# Mutating a nanobody against a Burkholderiales STAS-like domain-containing protein

Target sequence: MKKLSVATEFSEFPAGRVPDDGPNSGERFREEKLLPLLNGSGDRIEINLDETMGYGSSFLEEAFAGLLRNNGKTERELRDRLVFVDSRIIYELMIWDYIAEEQARAR

Starting nanobody, numbered sequentially: QVQLQESGGGLVQPGGSLRLSCAASGSISRINIAGWYRQAPGKQREPVAISASPSLTSYAEPVKGRFTISRDNAQNKVYLQMNSLKPEDTAVYYCWLDIDGLPRLSWGQGTQVTVSS

Here is the predicted structure of the unmutated complex.
Amino acid sequence: MKKLSVATEFSEFPAGRVPDDGPNSGERFREEKLLPLLNGSGDRIEINLDETMGYGSSFLEEAFAGLLRNNGKTERELRDRLVFVDSRIIYELMIWDYIAEEQARAR
Amino acid sequence: QVQLQESGGGLVQPGGSLRLSCAASGSISRINIAGWYRQAPGKQREPVAISASPSLTSYAEPVKGRFTISRDNAQNKVYLQMNSLKPEDTAVYYCWLDIDGLPRLSWGQGTQVTVSS
């Protein structure tokens, strides 16, 4: 299983939707960190959400629902591949809600 | 620009209650996520309560059942009702907001809560 820590490998302050919003945007995280792991192998990916100073909703939505919009992923594929570590619980729930909403639009 | 102002802190006896308020001013649209953190002397800042929507909230274990986060979206205010206060709740309490259309999380200056007899 491959592992990715948002706090140590990207930013302690993830926020913003696109690069024009700042250096730690959801689009940048998706393109630079998530996609290489998803496209590299079929292994499951553990995403550690702990140790950040919180998450912006635009960041989470763009990083994860953007995988469906911009990168051809599906909710089923992401549920098979992604495992979250989230001691605060609420961010993982938000991520899956965003993914489900975007999957519903794709029908 | 958005400015946050916490209020409602103070000195209270064990078992008492306080209601913290966080008022957001400036060019503000919708509050997407709201939260409260606290920092006790000599400790790291820790999350207390997070509200991702009217029906989706999370609380740290030490405060479950005693603290309640709530919002007034019409007035752009966020509250923390703190009941059954204990000396270990003594800390500076900070609110933070994720505001729709803003690229960064907004943080307040903090309000001191002291629980002591």

All structures and binding changes here are computed predictions, not measurements.

## Isoleucine in place of Thr57

Let's talk about isoleucine at position 57, in the binder's CDR2. It leaves predicted binding about the same. Either side chain only grazes target Ile90, and the starting nanobody remains the parent sequence.

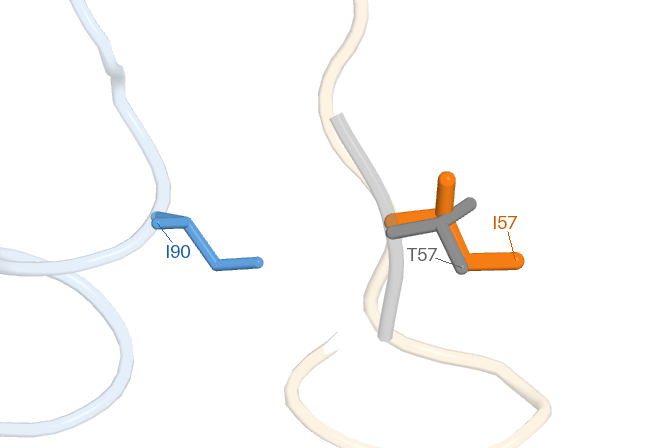
Isoleucine (orange) in place of Thr57 (gray), with target Ile90 (blue). Dashes in these pictures mark polar contacts in a single prediction; some don't hold up in repeat predictions, and the text doesn't count them.

## Leucine in place of Arg104, glutamate in place of Leu105

For this CDR3 variant, the modelled interface binds far better. Leu104 rests against target Ala15, which arginine hardly reached, while Glu105 trades leucine's glancing contacts for a firmer one with target Gly56. Binder Trp96 also settles against target Tyr55 and Gly56, although some contacts go, including binder Asn32's hydrogen bond to target Ser57.

A closer fit against these target loops may explain the gain, but neither mutation can be credited alone. Both enter the parent sequence.

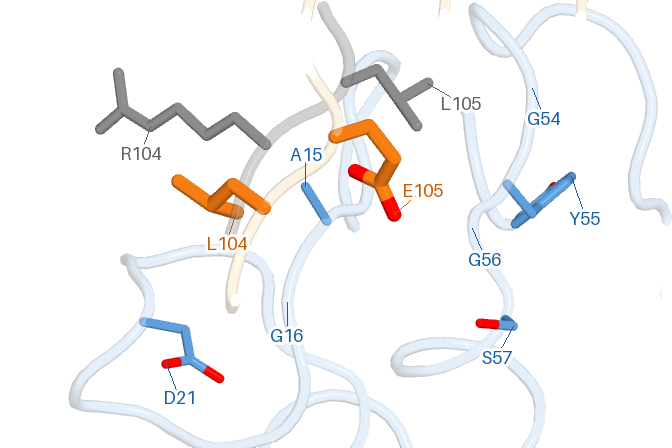
Leucine and glutamate in place of Arg104 and Leu105, with target Ala15, Tyr55 and Gly56.

## Leucine in place of Ile33

With the parent sequence as the baseline, leucine at CDR1 position 33 sharply lowers predicted affinity. Isoleucine lies against target Gly56, Ser57 and Met94, whereas leucine keeps only Met94. Binder Ala52 and Leu104 lose contacts too. The two side chains are equally large, so the position of the branch probably matters. Ile33 stays.

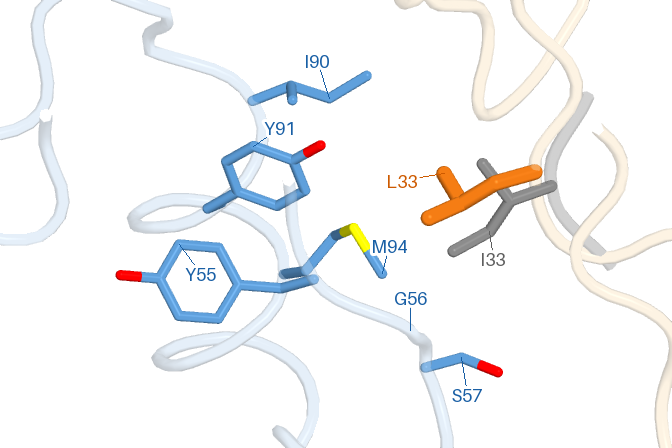
Leucine in place of Ile33, with target Gly56, Ser57 and Met94.

## Phenylalanine in place of Leu104, proline in place of Glu105

Let's talk about Phe104 with Pro105. The pair hardly changes predicted binding. The aromatic ring reaches beyond target Ala15 to Gly16 and Asp21, but proline largely lets go of target Gly56. Other contacts come and go around target Gly56 and Ser57, so gains and losses may cancel. Neither mutation is kept.

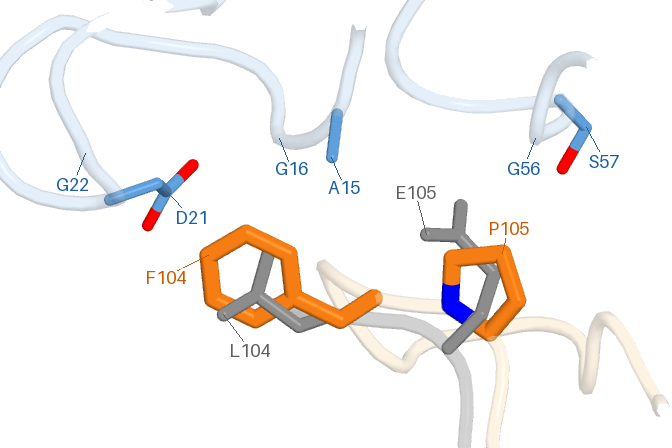
Phenylalanine and proline in place of Leu104 and Glu105, with target Ala15, Asp21 and Gly56.

## Serine in place of Pro103, histidine in place of Leu104

This CDR3 variant is predicted to bind far worse. In the parent sequence, Pro103 skims target Gly16 and Asp21 while Leu104 meets target Ala15. The variant cannot be placed reliably and is dropped. Losing proline's rigidity, leucine's nonpolar contact or both could be responsible.

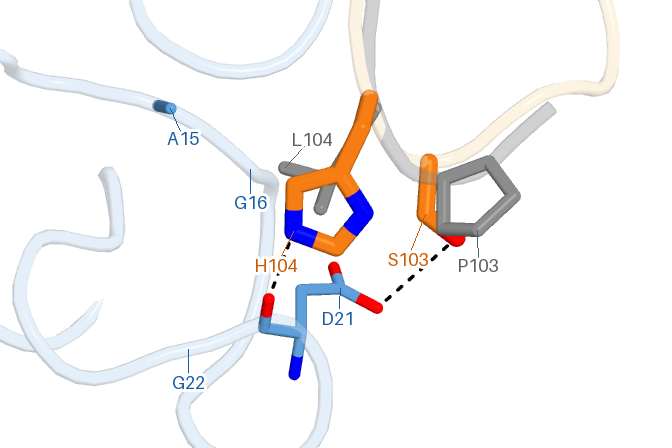
Serine and histidine in place of Pro103 and Leu104, with target Ala15, Gly16 and Asp21.

## Asparagine in place of Asp98, aspartate in place of Leu104

Against the parent sequence, these CDR3 mutations greatly lower computed affinity. Binder Asp98 hydrogen-bonds to both the backbone and side chain of target Ser57. Asparagine removes its charge, while Asp104 puts a charge where leucine met target Ala15. With no dependable bound structure, either could be at fault, and both are discarded.

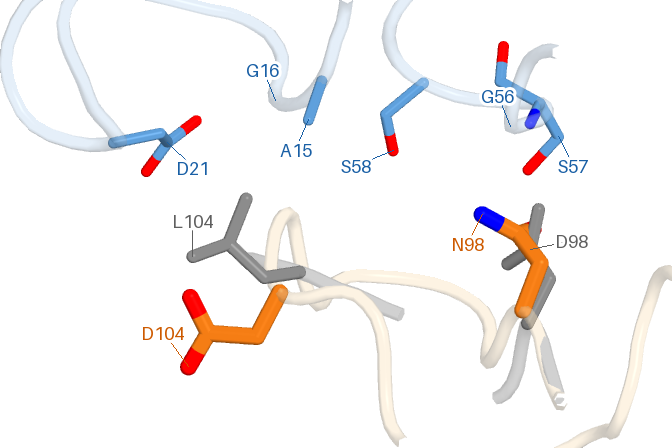
Asparagine and aspartate in place of Asp98 and Leu104, overlaid on the parent's pose with target Ala15 and Ser57.

## Leucine in place of Asp98

Let's talk about leucine alone at position 98. It badly hurts predicted binding, and the variant's placement is uncertain. A hydrocarbon side chain cannot reproduce aspartate's hydrogen bonds to target Ser57, which probably explains the loss.

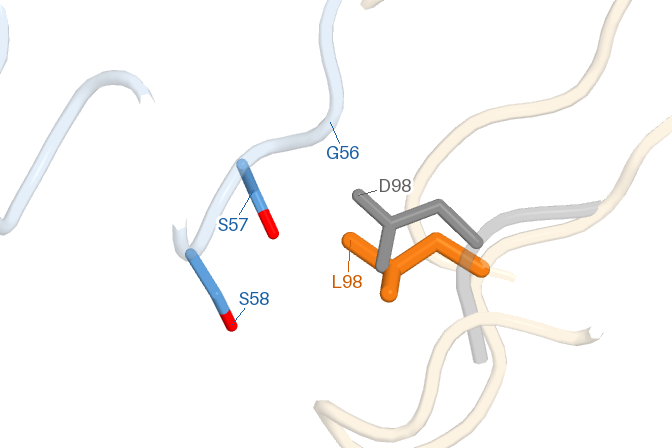
Leucine in place of Asp98, overlaid on the parent's pose with target Ser57.

## Threonine in place of Asp98

For the Thr98 variant, modelled binding is far worse, with no trustworthy arrangement on the target. Threonine can hydrogen-bond but is shorter and uncharged, suggesting that polarity alone does not satisfy target Ser57. Asp98 stays.

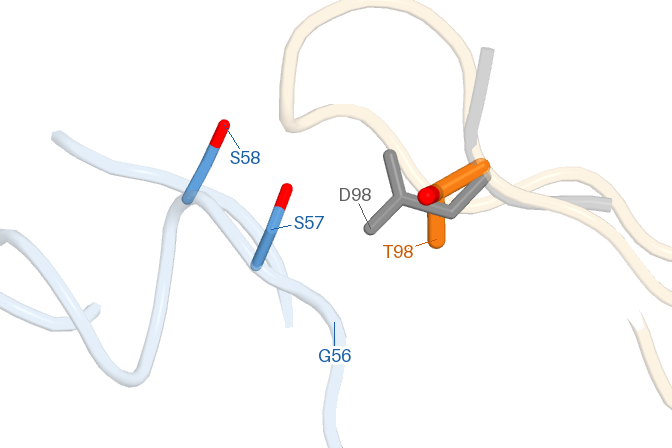
Threonine in place of Asp98, overlaid on the parent's pose with target Ser57.

## Isoleucine in place of Thr57, alongside Leu104 and Glu105

With the current parent sequence as the baseline, isoleucine at binder position 57 raises predicted affinity and is carried forward. Both side chains still only brush target Ile90, so the contacts do not explain why a previously neutral mutation now helps.

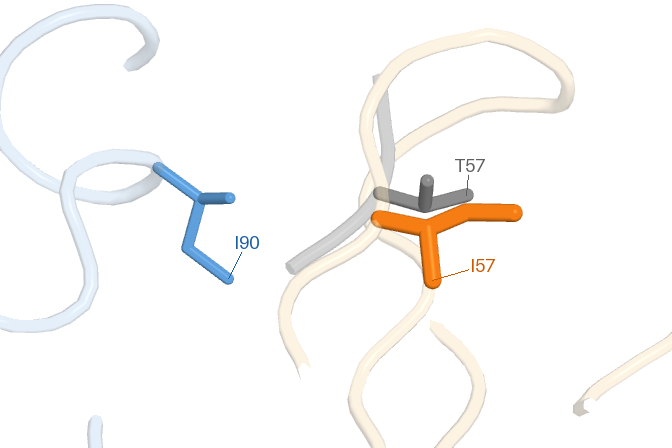
Isoleucine in place of Thr57, with target Ile90.

## Tyrosine in place of Asp98

Let's talk about tyrosine at position 98. It severely weakens predicted binding and yields no reliable complex. Its bulky ring probably cannot fit where the compact carboxylate bonds to target Ser57. The parent sequence keeps aspartate.

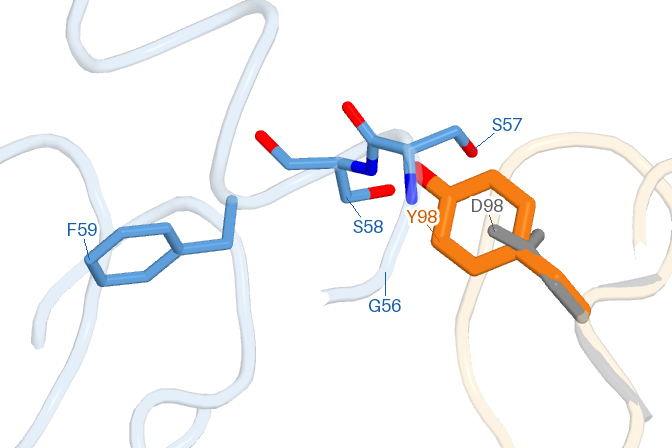
Tyrosine in place of Asp98, overlaid on the parent's pose with target Gly56 through Phe59.

## Aspartate in place of Ser58

For this CDR2 variant, the modelled interface binds about as well as before. Binder Ser58 sits against target Arg88 and Ile90 and hydrogen-bonds to the Arg88 backbone. Aspartate keeps both contacts without the bond, suggesting that the bond is dispensable or that the nearby arginine's charge compensates. Serine stays.

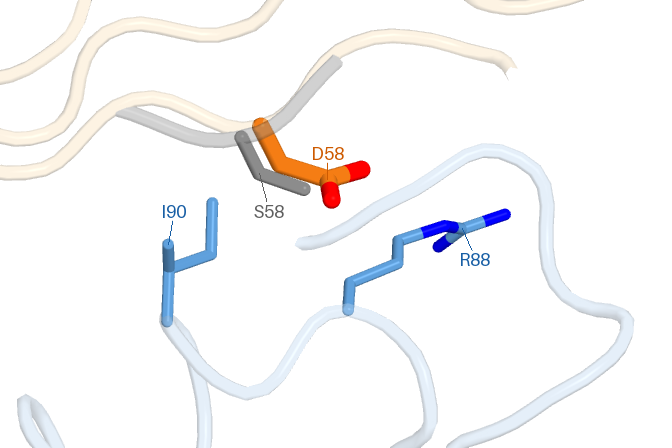
Aspartate in place of binder Ser58, with target Arg88 and Ile90.

## Isoleucine in place of Asn32

Relative to the parent sequence, isoleucine at CDR1 position 32 raises computed affinity. Asparagine by now scarcely reaches target Ser57, whereas isoleucine fits against it. A snug nonpolar contact seems worth more than an amide that no longer bonds to the target. Ile32 joins the parent sequence.

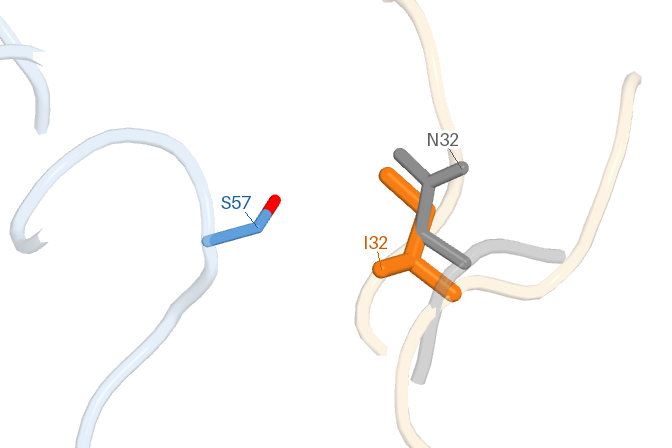
Isoleucine in place of Asn32, with target Ser57.

## Serine in place of Ile32

Let's talk about serine at the same position. It greatly hurts predicted binding and leaves the complex poorly defined. Serine is probably too small to replace isoleucine's contact with target Ser57, and it is not kept.

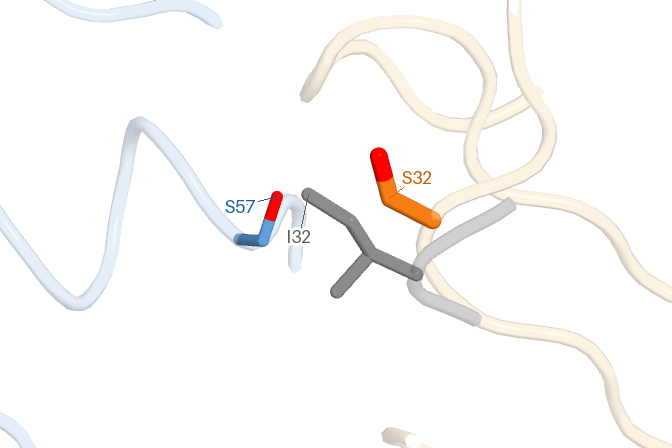
Serine in place of Ile32, with target Ser57.

## Isoleucine in place of Ser58

For the Ile58 variant, the interface is expected to bind far worse. Like serine, isoleucine meets target Arg88 and Ile90. Elsewhere, binder Ala52 gains contact with target Ile90 while binder Ile33 loses target Gly56. Added bulk may nudge the nanobody, though these modest changes do not fully explain the drop. Serine stays.

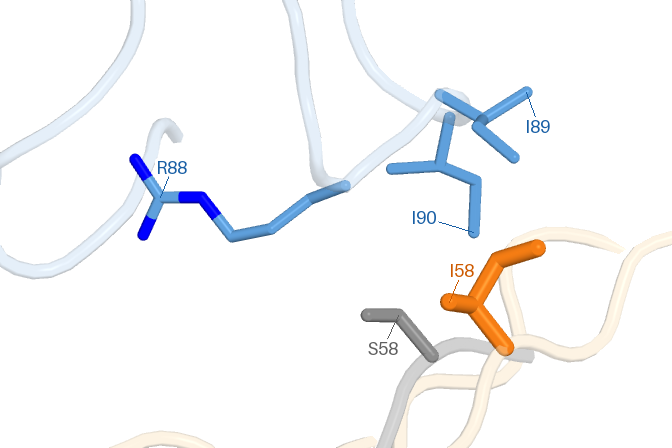
Isoleucine in place of binder Ser58, with target Arg88 and Ile90.

## Aspartate in place of Ile32

Compared with the parent sequence, aspartate at position 32 steeply lowers predicted affinity. It hardly reaches target Ser57, and the nanobody shifts. New contacts form, including a backbone hydrogen bond between binder Gly101 and target Ser58, but binder Ile33 leaves target Gly56, and binder Tyr37 and Arg45 no longer lie against target Met53. The gains apparently cannot cover the losses, and Ile32 remains.

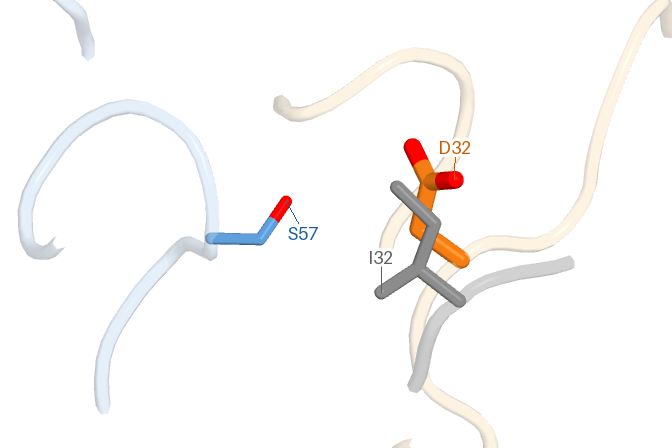
Aspartate in place of Ile32, with target Ser57.

## Arginine in place of Glu105

Let's talk about arginine at CDR3 position 105. It strongly impairs computed binding and is set aside. Glutamate rests against target Gly56, but the variant has no credible placement. The reversed charge, the extra length or both may suit this loop poorly.

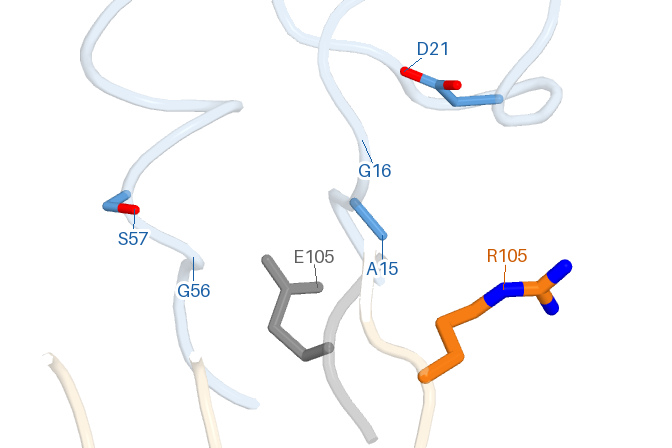
Arginine in place of Glu105, overlaid on the parent's pose with target Ala15 and Gly56.

## Leucine in place of Ser58

For the Leu58 variant, predicted binding is far worse, and its contacts cannot be read reliably. Together with the isoleucine result, this suggests that bulky nonpolar side chains fit poorly where serine meets target Arg88 and Ile90. The parent sequence is unchanged.

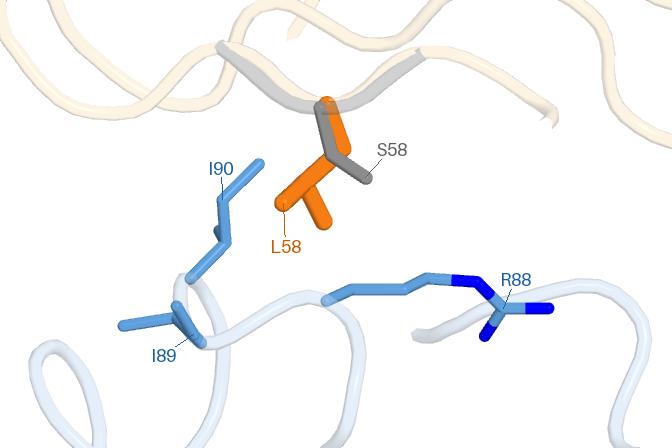
Leucine in place of binder Ser58, overlaid on the parent's pose with target Arg88 and Ile90.

## Lysine in place of Ser58, threonine in place of Leu102

With the parent sequence as the baseline, this pair greatly lowers predicted affinity, leaving the bound arrangement uncertain. Lysine would bring length and positive charge beside target Arg88, while threonine replaces a CDR3 leucine that only skims the target's own Ser58. Lysine is a plausible cause, but the effects cannot be separated. Neither is kept.

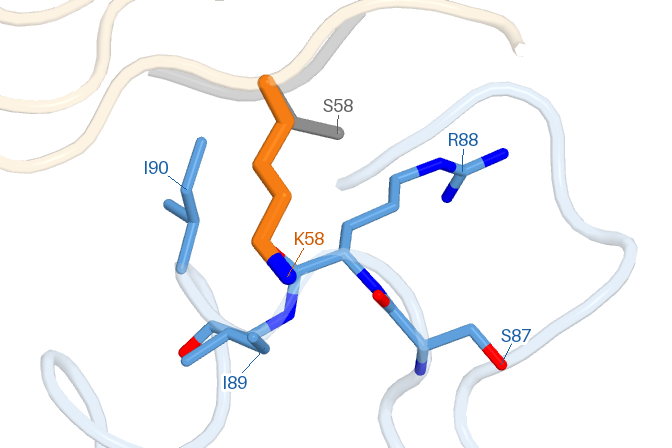
Lysine in place of binder Ser58, overlaid on the parent's pose with target Arg88 and Ile90.

## What this target wants from a binder

The best design carries Ile32, Ile57, Leu104 and Glu105. Its interface is modelled with confidence, and it is predicted to bind far better than the starting nanobody.

Final sequence: QVQLQESGGGLVQPGGSLRLSCAASGSISRIIIAGWYRQAPGKQREPVAISASPSLISYAEPVKGRFTISRDNAQNKVYLQMNSLKPEDTAVYYCWLDIDGLPLESWGQGTQVTVSS

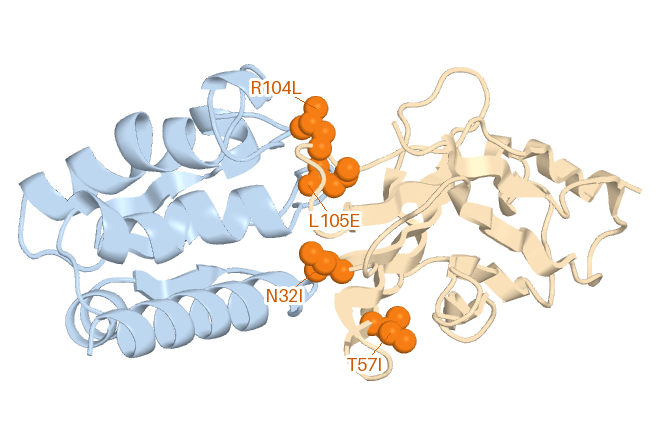
The final complex, with the target pale blue, the binder pale orange and the mutated side chains as orange spheres.

The predictions favor a close fit around target Gly56 and Ser57, with binder Asp98 supplying hydrogen bonds and Ile32 and Ile33 supplying branched, nonpolar surfaces. In CDR3, they favor Leu104 with Glu105 against target Ala15 and Gly56, although phenylalanine with proline does about as well. In CDR2, they favor a small polar residue at position 58 and, depending on the surrounding sequence, isoleucine at 57.

Unmutated binder residues complete the modelled interface: Tyr37 and Arg45 at target Met53, Trp96 at target Tyr55 and Gly56, and Ile50 and Leu56 at target Ile90.

The predictions argue against replacing binder Asp98, and against serine or aspartate at 32, leucine at 33, bulky side chains at 58, arginine at 105, and serine with histidine at 103 and 104.